# Designing a minibinder for 5-hydroxyisourate hydrolase

Our target is 5-hydroxyisourate hydrolase from the Terrabacteria group.

Here is the target sequence: MSISTHVLDTTRGQPAPGLEVKLYRREPDGDWKDAGEGVTDADGRLPQLTDDELEAGEYRLEFATRPYFERSGLEVFYPDVSVVFNFDGGHLHVPLLLSAFGYTTYKGK

And here is the starting binder: SNSAVPALTIPFEKKYGVTAEQAIKLGFIVLDDIAEFNGIERSRLRVRLRQDPEGHVVSVRVEVIQ

Structure prediction before any mutation:
Amino acid sequence: MSISTHVLDTTRGQPAPGLEVKLYRREPDGDWKDAGEGVTDADGRLPQLTDDELEAGEYRLEFATRPYFERSGLEVFYPDVSVVFNFDGGHLHVPLLLSAFGYTTYKGK
Amino acid sequence: SNSAVPALTIPFEKKYGVTAEQAIKLGFIVLDDIAEFNGIERSRLRVRLRQDPEGHVVSVRVEVIQ
Repeated sequence: MSISTHVLDTTRGQPAPGLEVKLYRREPDGDWKDAGEGVTDADGRLPQLTDDELEAGEYRLEFATRPYFERSGLEVFYPDVSVVFNFDGGHLHVPLLLSAFGYTTYKGK
Repeated sequence: SNSAVPALTIPFEKKYGVTAEQAIKLGFIVLDDIAEFNGIERSRLRVRLRQDPEGHVVSVRVEVIQ
């Protein structure tokens, strides 16, 4: 039914609050269409990106990491982080472990 | 592929001064997420801290207990 994320700042050892996230769905013509957006809460969570029911398809999460790193006083190596994945319905959790020097993402359910 | 990640290592750089308390807390946040979203019982997961000989935090690992 929905897509969620959780952003943790592994450089500073804390959640990443106030981080803007956008969700896009790939259309048949190859273009990306807006499918949702949000801002991580005080615990770095974003439990849903839209109130709408999401169709199955190919999706992209875009994490606005530049403003986050800038206000945190960290070097901006990753001005944004984008993760493309397949969504087959139900619930999908796609967390981001974000550092100034690397990141990890993985599939939750 | 789409298999659950049985171990996640979160590295820390010395210069940013992450404390053992912060690293362990972060490890348990990840453990809770894995338990909730990957369907692994919390009792099967653990958090392990690694420090260098000077006591600086190097990493924390969330893993399945063997």

Every structure and every change in binding we discuss is a computational prediction, unconfirmed by measurement.

1. We begin with Glu13→Ile, in a binder loop where the glutamate rests against the target's Phe101. Binding is predicted to hold steady versus the running best, for now the starting design. Isoleucine touches the same ring, so the contact apparently needs no charge. We keep the glutamate.

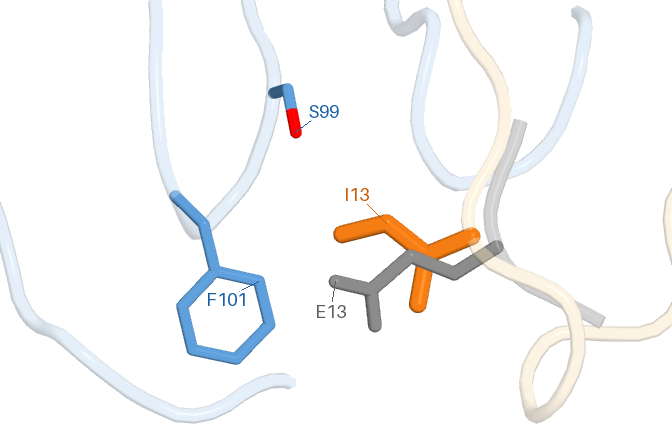
Glu13→Ile beside target Ser99 and Phe101, with the old side chain in gray, the new one in orange and target residues in blue. Here and below, any dashes link polar atoms that lie close in one sampled model; the text counts only contacts that most of the models share.

2. Next is Phe12→Met, in the binder's first strand, where the ring lies against target Thr10. The variant shows essentially unchanged predicted binding. Methionine only grazes Thr10, but binder Ile10 picks up target Leu97, which may compensate. Phe12 stays.

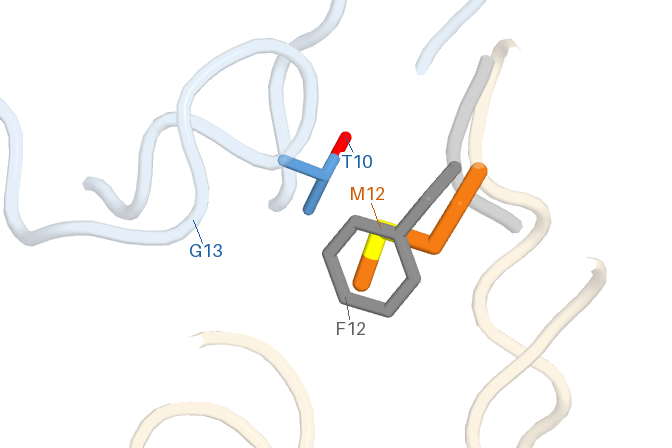
Phe12→Met, shown with target Thr10 and Gly13.

3. With Leu26→Phe we move to the binder's first helix, where the leucine sits among target Leu8, Thr10, Gly13 and Gln14. This variant is expected to bind less tightly than the running best. It cannot be placed reliably on the target, so we have no contacts to read. Perhaps a rigid ring is too bulky here.

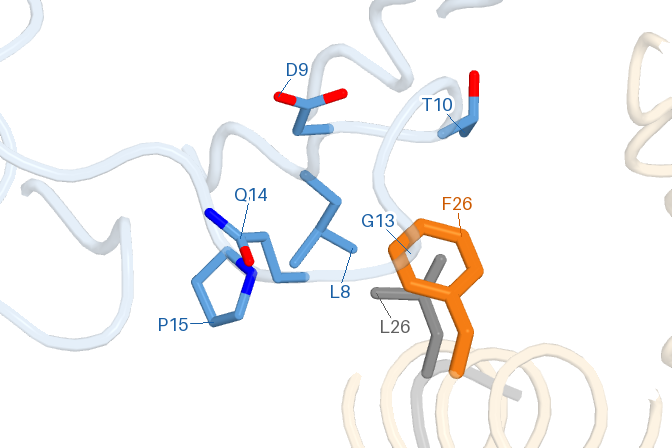
Leu26→Phe amid target Leu8, Asp9, Thr10, Gly13, Gln14 and Pro15.

4. Now take Leu8→Ile in the binder's first strand, where the leucine leans on target Tyr106. Predicted binding goes up versus the running best. Isoleucine keeps that partner, and binder Phe37 even loses a backbone hydrogen bond to target Lys109, so the contacts don't explain the gain. Side chains branched at the beta carbon suit strands, which may help. We carry Ile8 forward.

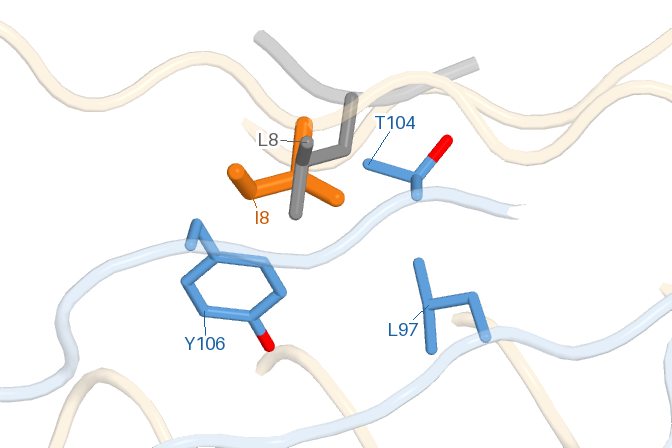
Leu8→Ile on the binder, with target Leu97, Thr104 and Tyr106.

5. Leu26→Met replaces the binder leucine that meets target Leu8, Thr10, Gly13 and Gln14. Modelled binding deteriorates versus the running best. Methionine retains these partners except Gln14. It is also greasy, but its flexible, unbranched chain may fill the site less snugly.

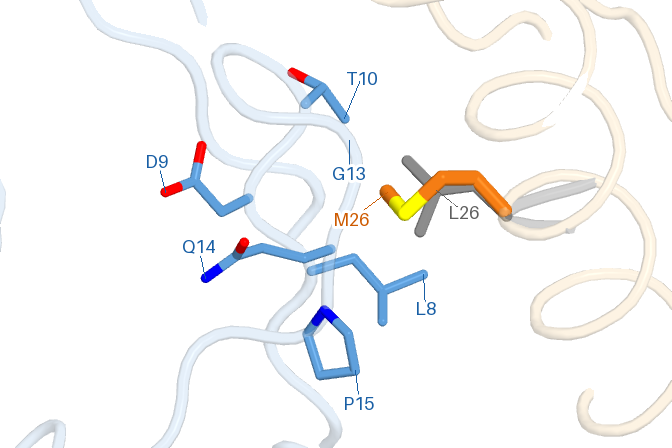
Leu26→Met, with target Leu8, Thr10, Gly13 and Gln14 among the residues drawn.

6. In the same binder helix we try Val30→Leu, where valine just brushes target Leu8, Leu97 and Tyr106. The variant shows about the same predicted binding. Leucine makes firmer contact with Leu97 and Tyr106. Binder Asp33 gains a hydrogen bond to target His93, binder Ile34 reaches Tyr106, and the backbone bond between Phe37 and Lys109 returns. Extra contacts need not add up to a better design, and we keep valine.

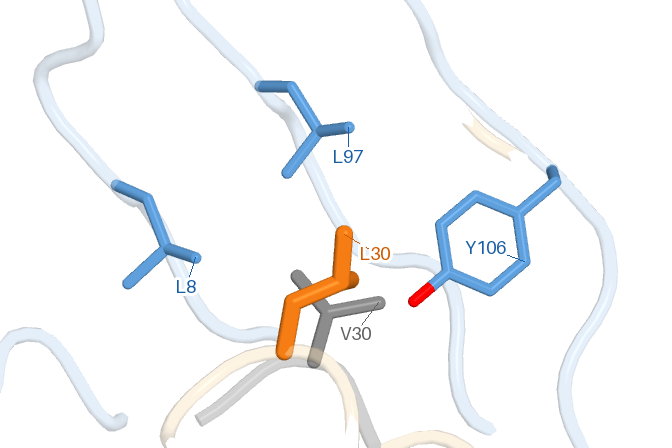
Val30→Leu facing target Leu8, Leu97 and Tyr106.

7. One position earlier comes Ile29→Leu, where the binder's isoleucine touches target Leu8. We expect this variant to bind more tightly than the running best. Leucine contacts target Pro15 instead. Binder Gln22 now meets target Gly13, and Asp33 sits against His93 with a hydrogen bond, while binder Leu26 loses target Thr10. Leucine suits helices better than isoleucine, and it may seat this one more comfortably. It joins Ile8 in the running best.

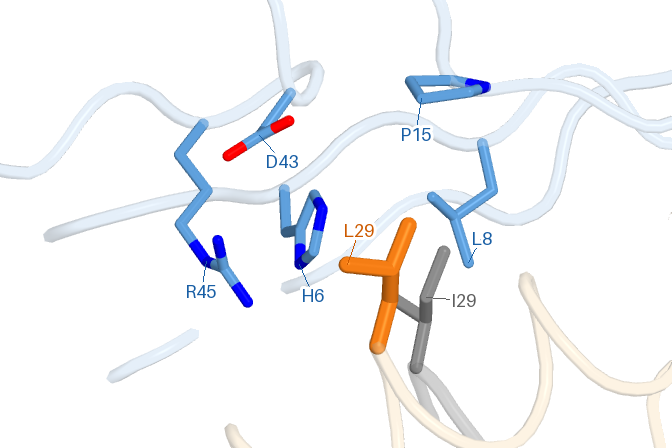
Ile29→Leu near target His6, Leu8, Pro15, Asp43 and Arg45.

8. Ile8→Leu restores the binder's original residue at the strand position touching target Tyr106. Predicted binding drops sharply versus the running best. Leucine still touches Tyr106, so again the contacts offer no explanation. But both comparisons favor isoleucine, which suggests that the position of the branch matters.

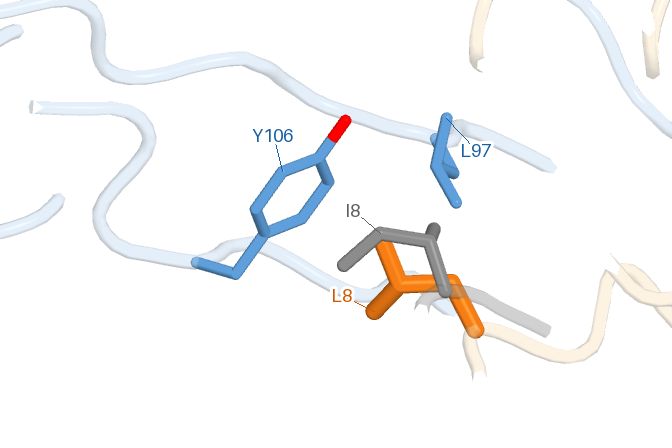
Ile8→Leu on the binder, beside target Leu97 and Tyr106.

9. Leu29→Ala shortens the binder side chain that rests on target Pro15. Binding is predicted to deteriorate versus the running best. Alanine touches target Leu8 in place of Pro15, while binder Val18 meets target Arg12 and Leu26 regains Thr10. Alanine also favors helices, so helix preference alone seems insufficient. Of the residues tried here, only leucine contacts Pro15.

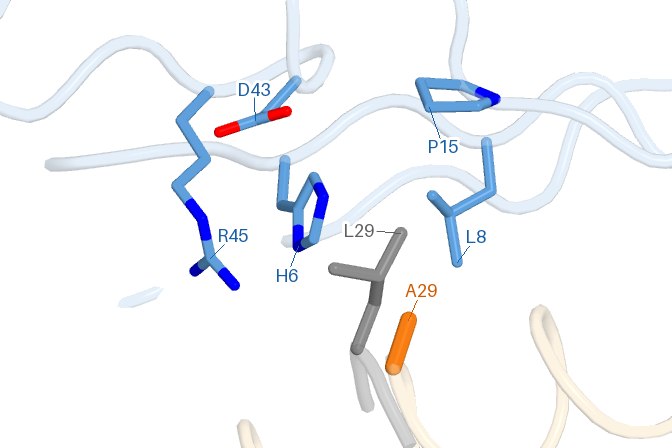
Leu29→Ala, with target His6, Leu8, Pro15, Asp43 and Arg45.

10. We revisit Leu26→Met, now that the binder's leucine contacts target Leu8, Gly13 and Gln14. The variant shows poorer predicted binding. This time methionine keeps all those partners and adds Thr10, so losing Gln14 cannot be the general explanation. Leucine's branched shape is the likelier advantage.

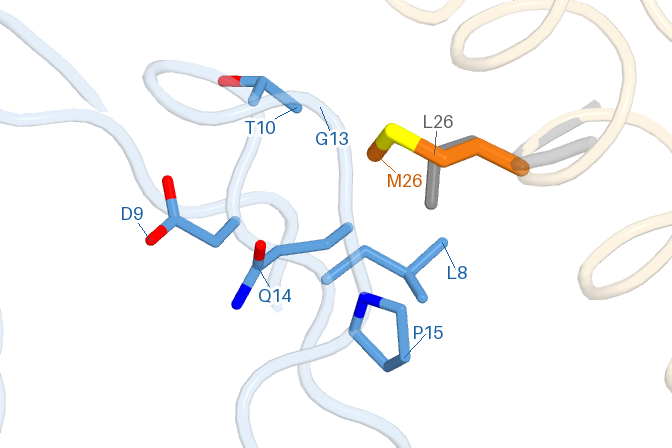
Leu26→Met alongside target Leu8, Asp9, Thr10, Gly13, Gln14 and Pro15.

11. Back on the binder's strand, Ile10→Ser replaces a side chain that lies against target Thr10. This variant is expected to bind far less tightly than the running best. Serine only skims Thr10 and Leu97. Binder Tyr16, Leu26 and Leu29 pick up target Leu74, Thr10 and Leu8, respectively, without making up the loss. A small polar residue probably leaves nonpolar surface uncovered and supports the strand less well.

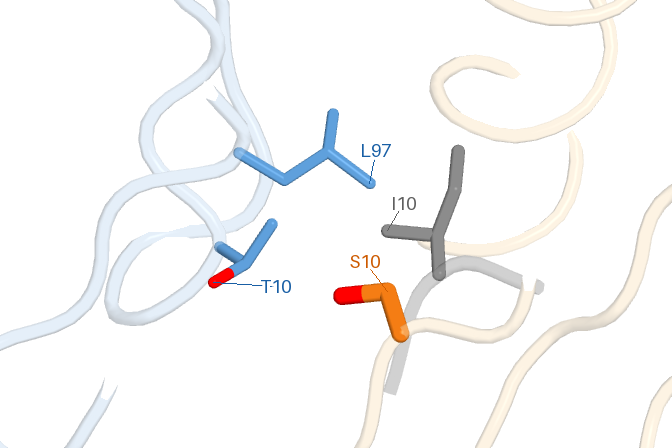
Ile10→Ser next to target Thr10 and Leu97.

12. Phe12→Gln puts an amide where the binder's ring meets target Thr10. Predicted binding is down steeply versus the running best. Glutamine hydrogen-bonds to the backbone of Thr10. The surroundings shift too: binder Ile10, Tyr16 and Leu26 find new partners, but Val18 and Gln22 lose target Gly13, and Leu26 loses Gln14. A hydrogen bond seems a poor trade for the ring's fit.

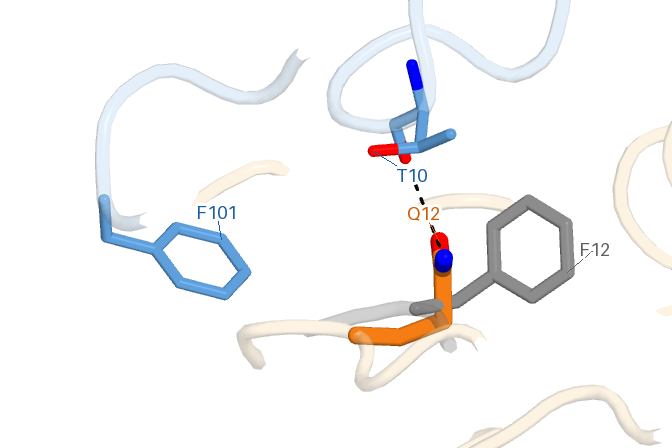
Phe12→Gln, shown with target Thr10 and Phe101.

13. Phe12→Trp enlarges that same binder ring against target Thr10. Modelled binding deteriorates greatly versus the running best. No trustworthy arrangement of the complex emerges. Being aromatic is apparently not enough, and the double ring may simply be too large.

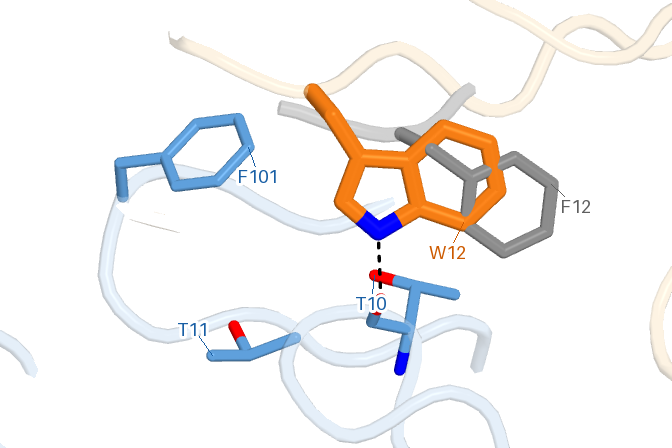
Phe12→Trp near target Thr10, Thr11 and Phe101.

14. Val30→Tyr changes the binder helix where valine lightly touches target Leu8 and Tyr106. The variant shows much poorer predicted binding. Tyrosine presses against Tyr106, as does binder Pro6. Binder Val18 and Leu29 gain target Arg12 and Leu8, while Gln22 loses Gly13. Since leucine was tolerated here, the larger, hydroxyl-bearing ring may be nudging the helix out of place.

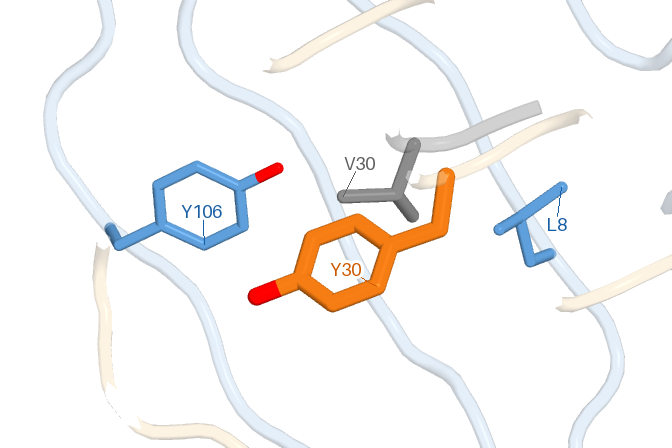
Val30→Tyr facing target Leu8 and Tyr106.

15. Phe12→Leu offers an aliphatic side chain where the binder's ring contacts target Thr10. We expect the variant to bind much less tightly than the running best. Leucine still contacts Thr10, and binder Leu29 adds target Leu8, so the contacts don't account for the drop. Shape may be the issue: methionine, tolerated in an earlier design, might mimic the ring's reach better than the shorter leucine can.

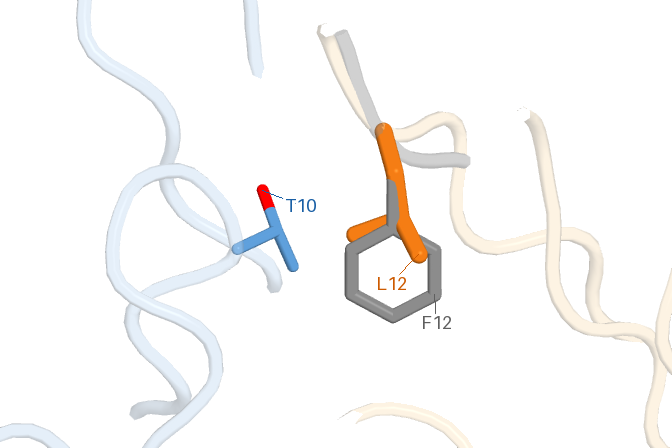
Phe12→Leu beside target Thr10.

16. Leu26→Lys introduces a charge where the binder's leucine meets target Leu8, Gly13 and Gln14. Predicted binding falls far below the running best. The variant finds no dependable placement on the target. Burying a charge against this uncharged patch would be costly, and target Arg12 nearby might repel it.

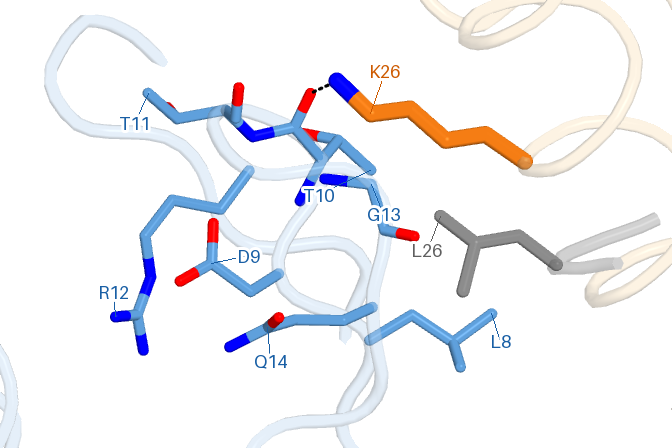
Leu26→Lys among target Leu8, Asp9, Thr10, Thr11, Arg12, Gly13 and Gln14.

17. Pro11→Lys alters a binder strand residue that has only glancing contact with target Thr10. Binding is predicted to improve over the running best. Lysine's contact is just as faint, so the interface doesn't explain the result. Proline lacks a backbone amide hydrogen and restricts the chain, so replacing it may help the strand. We carry Lys11 forward.

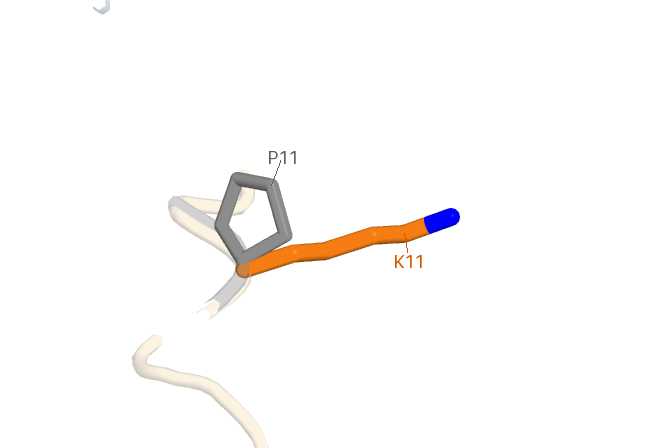
Pro11→Lys, with no target residue close enough to be drawn.

18. Ser3→Tyr sits in a loop near the binder's N-terminus, where serine makes no lasting contact with the target. The variant shows roughly unchanged predicted binding. Tyrosine finds no stable partner either, although the backbone of binder Leu29 gains a hydrogen bond to target Arg45. This position seems peripheral, and we keep serine.

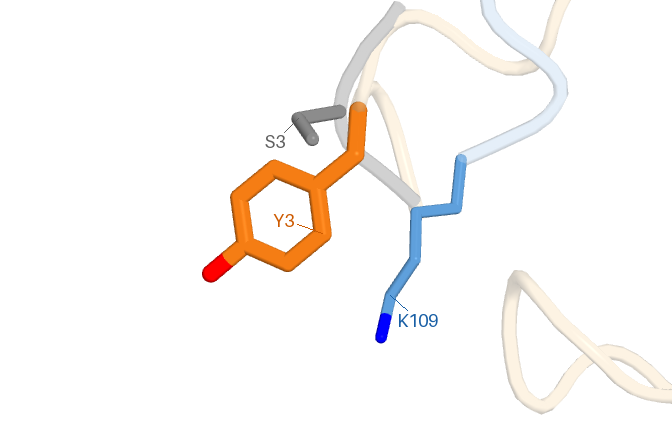
Ser3→Tyr, shown with target Lys109.

Our best design overall therefore carries Leu8→Ile + Pro11→Lys + Ile29→Leu. It is predicted to bind far better than the starting design, and its interface is modelled with confidence.

Here is its sequence: SNSAVPAITIKFEKKYGVTAEQAIKLGFLVLDDIAEFNGIERSRLRVRLRQDPEGHVVSVRVEVIQ

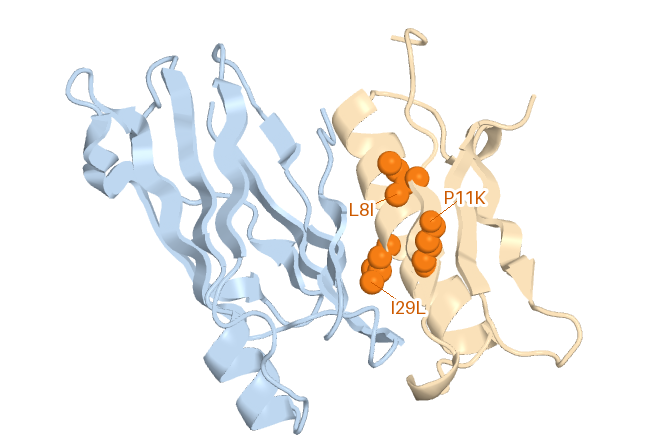
The whole final complex, with the target in pale blue, the binder in pale orange and side chains that differ from the start as orange spheres.

So what does this target want? On the binder's strand, the predictions favor closely fitting nonpolar side chains: Ile8 against target Tyr106, and Ile10 and Phe12 against target Thr10. Between these last two, they prefer lysine to proline, possibly for the backbone's sake. On the helix, they favor Leu26 against target Leu8, Gly13 and Gln14, Leu29 against target Pro15, and valine or leucine at position 30.

Other modelled contacts complete the interface, though no mutation tests their importance. Binder Asp33 hydrogen-bonds to target His6 and His93 and forms a salt bridge with Arg45. Binder Phe37 lies against target His91 and His93, and Asn38 against Lys109. Toward the other end, binder Tyr16 meets target Thr11 and Phe101, Val18 and Gln22 meet Gly13, and Gln22 hydrogen-bonds to the backbone of Arg12.

The predictions argue against the polar replacements tried at binder positions 10, 12 and 26, against enlarging to a bulky ring at 12, 26 or 30, and against trimming 29 to alanine. Even conservative choices fare worse: leucine at 8 or 12, methionine at 26 and isoleucine at 29. Binder positions 3 and 13 look more forgiving. Above all, the predictions favor the right side-chain shape at each site over simply making more contacts.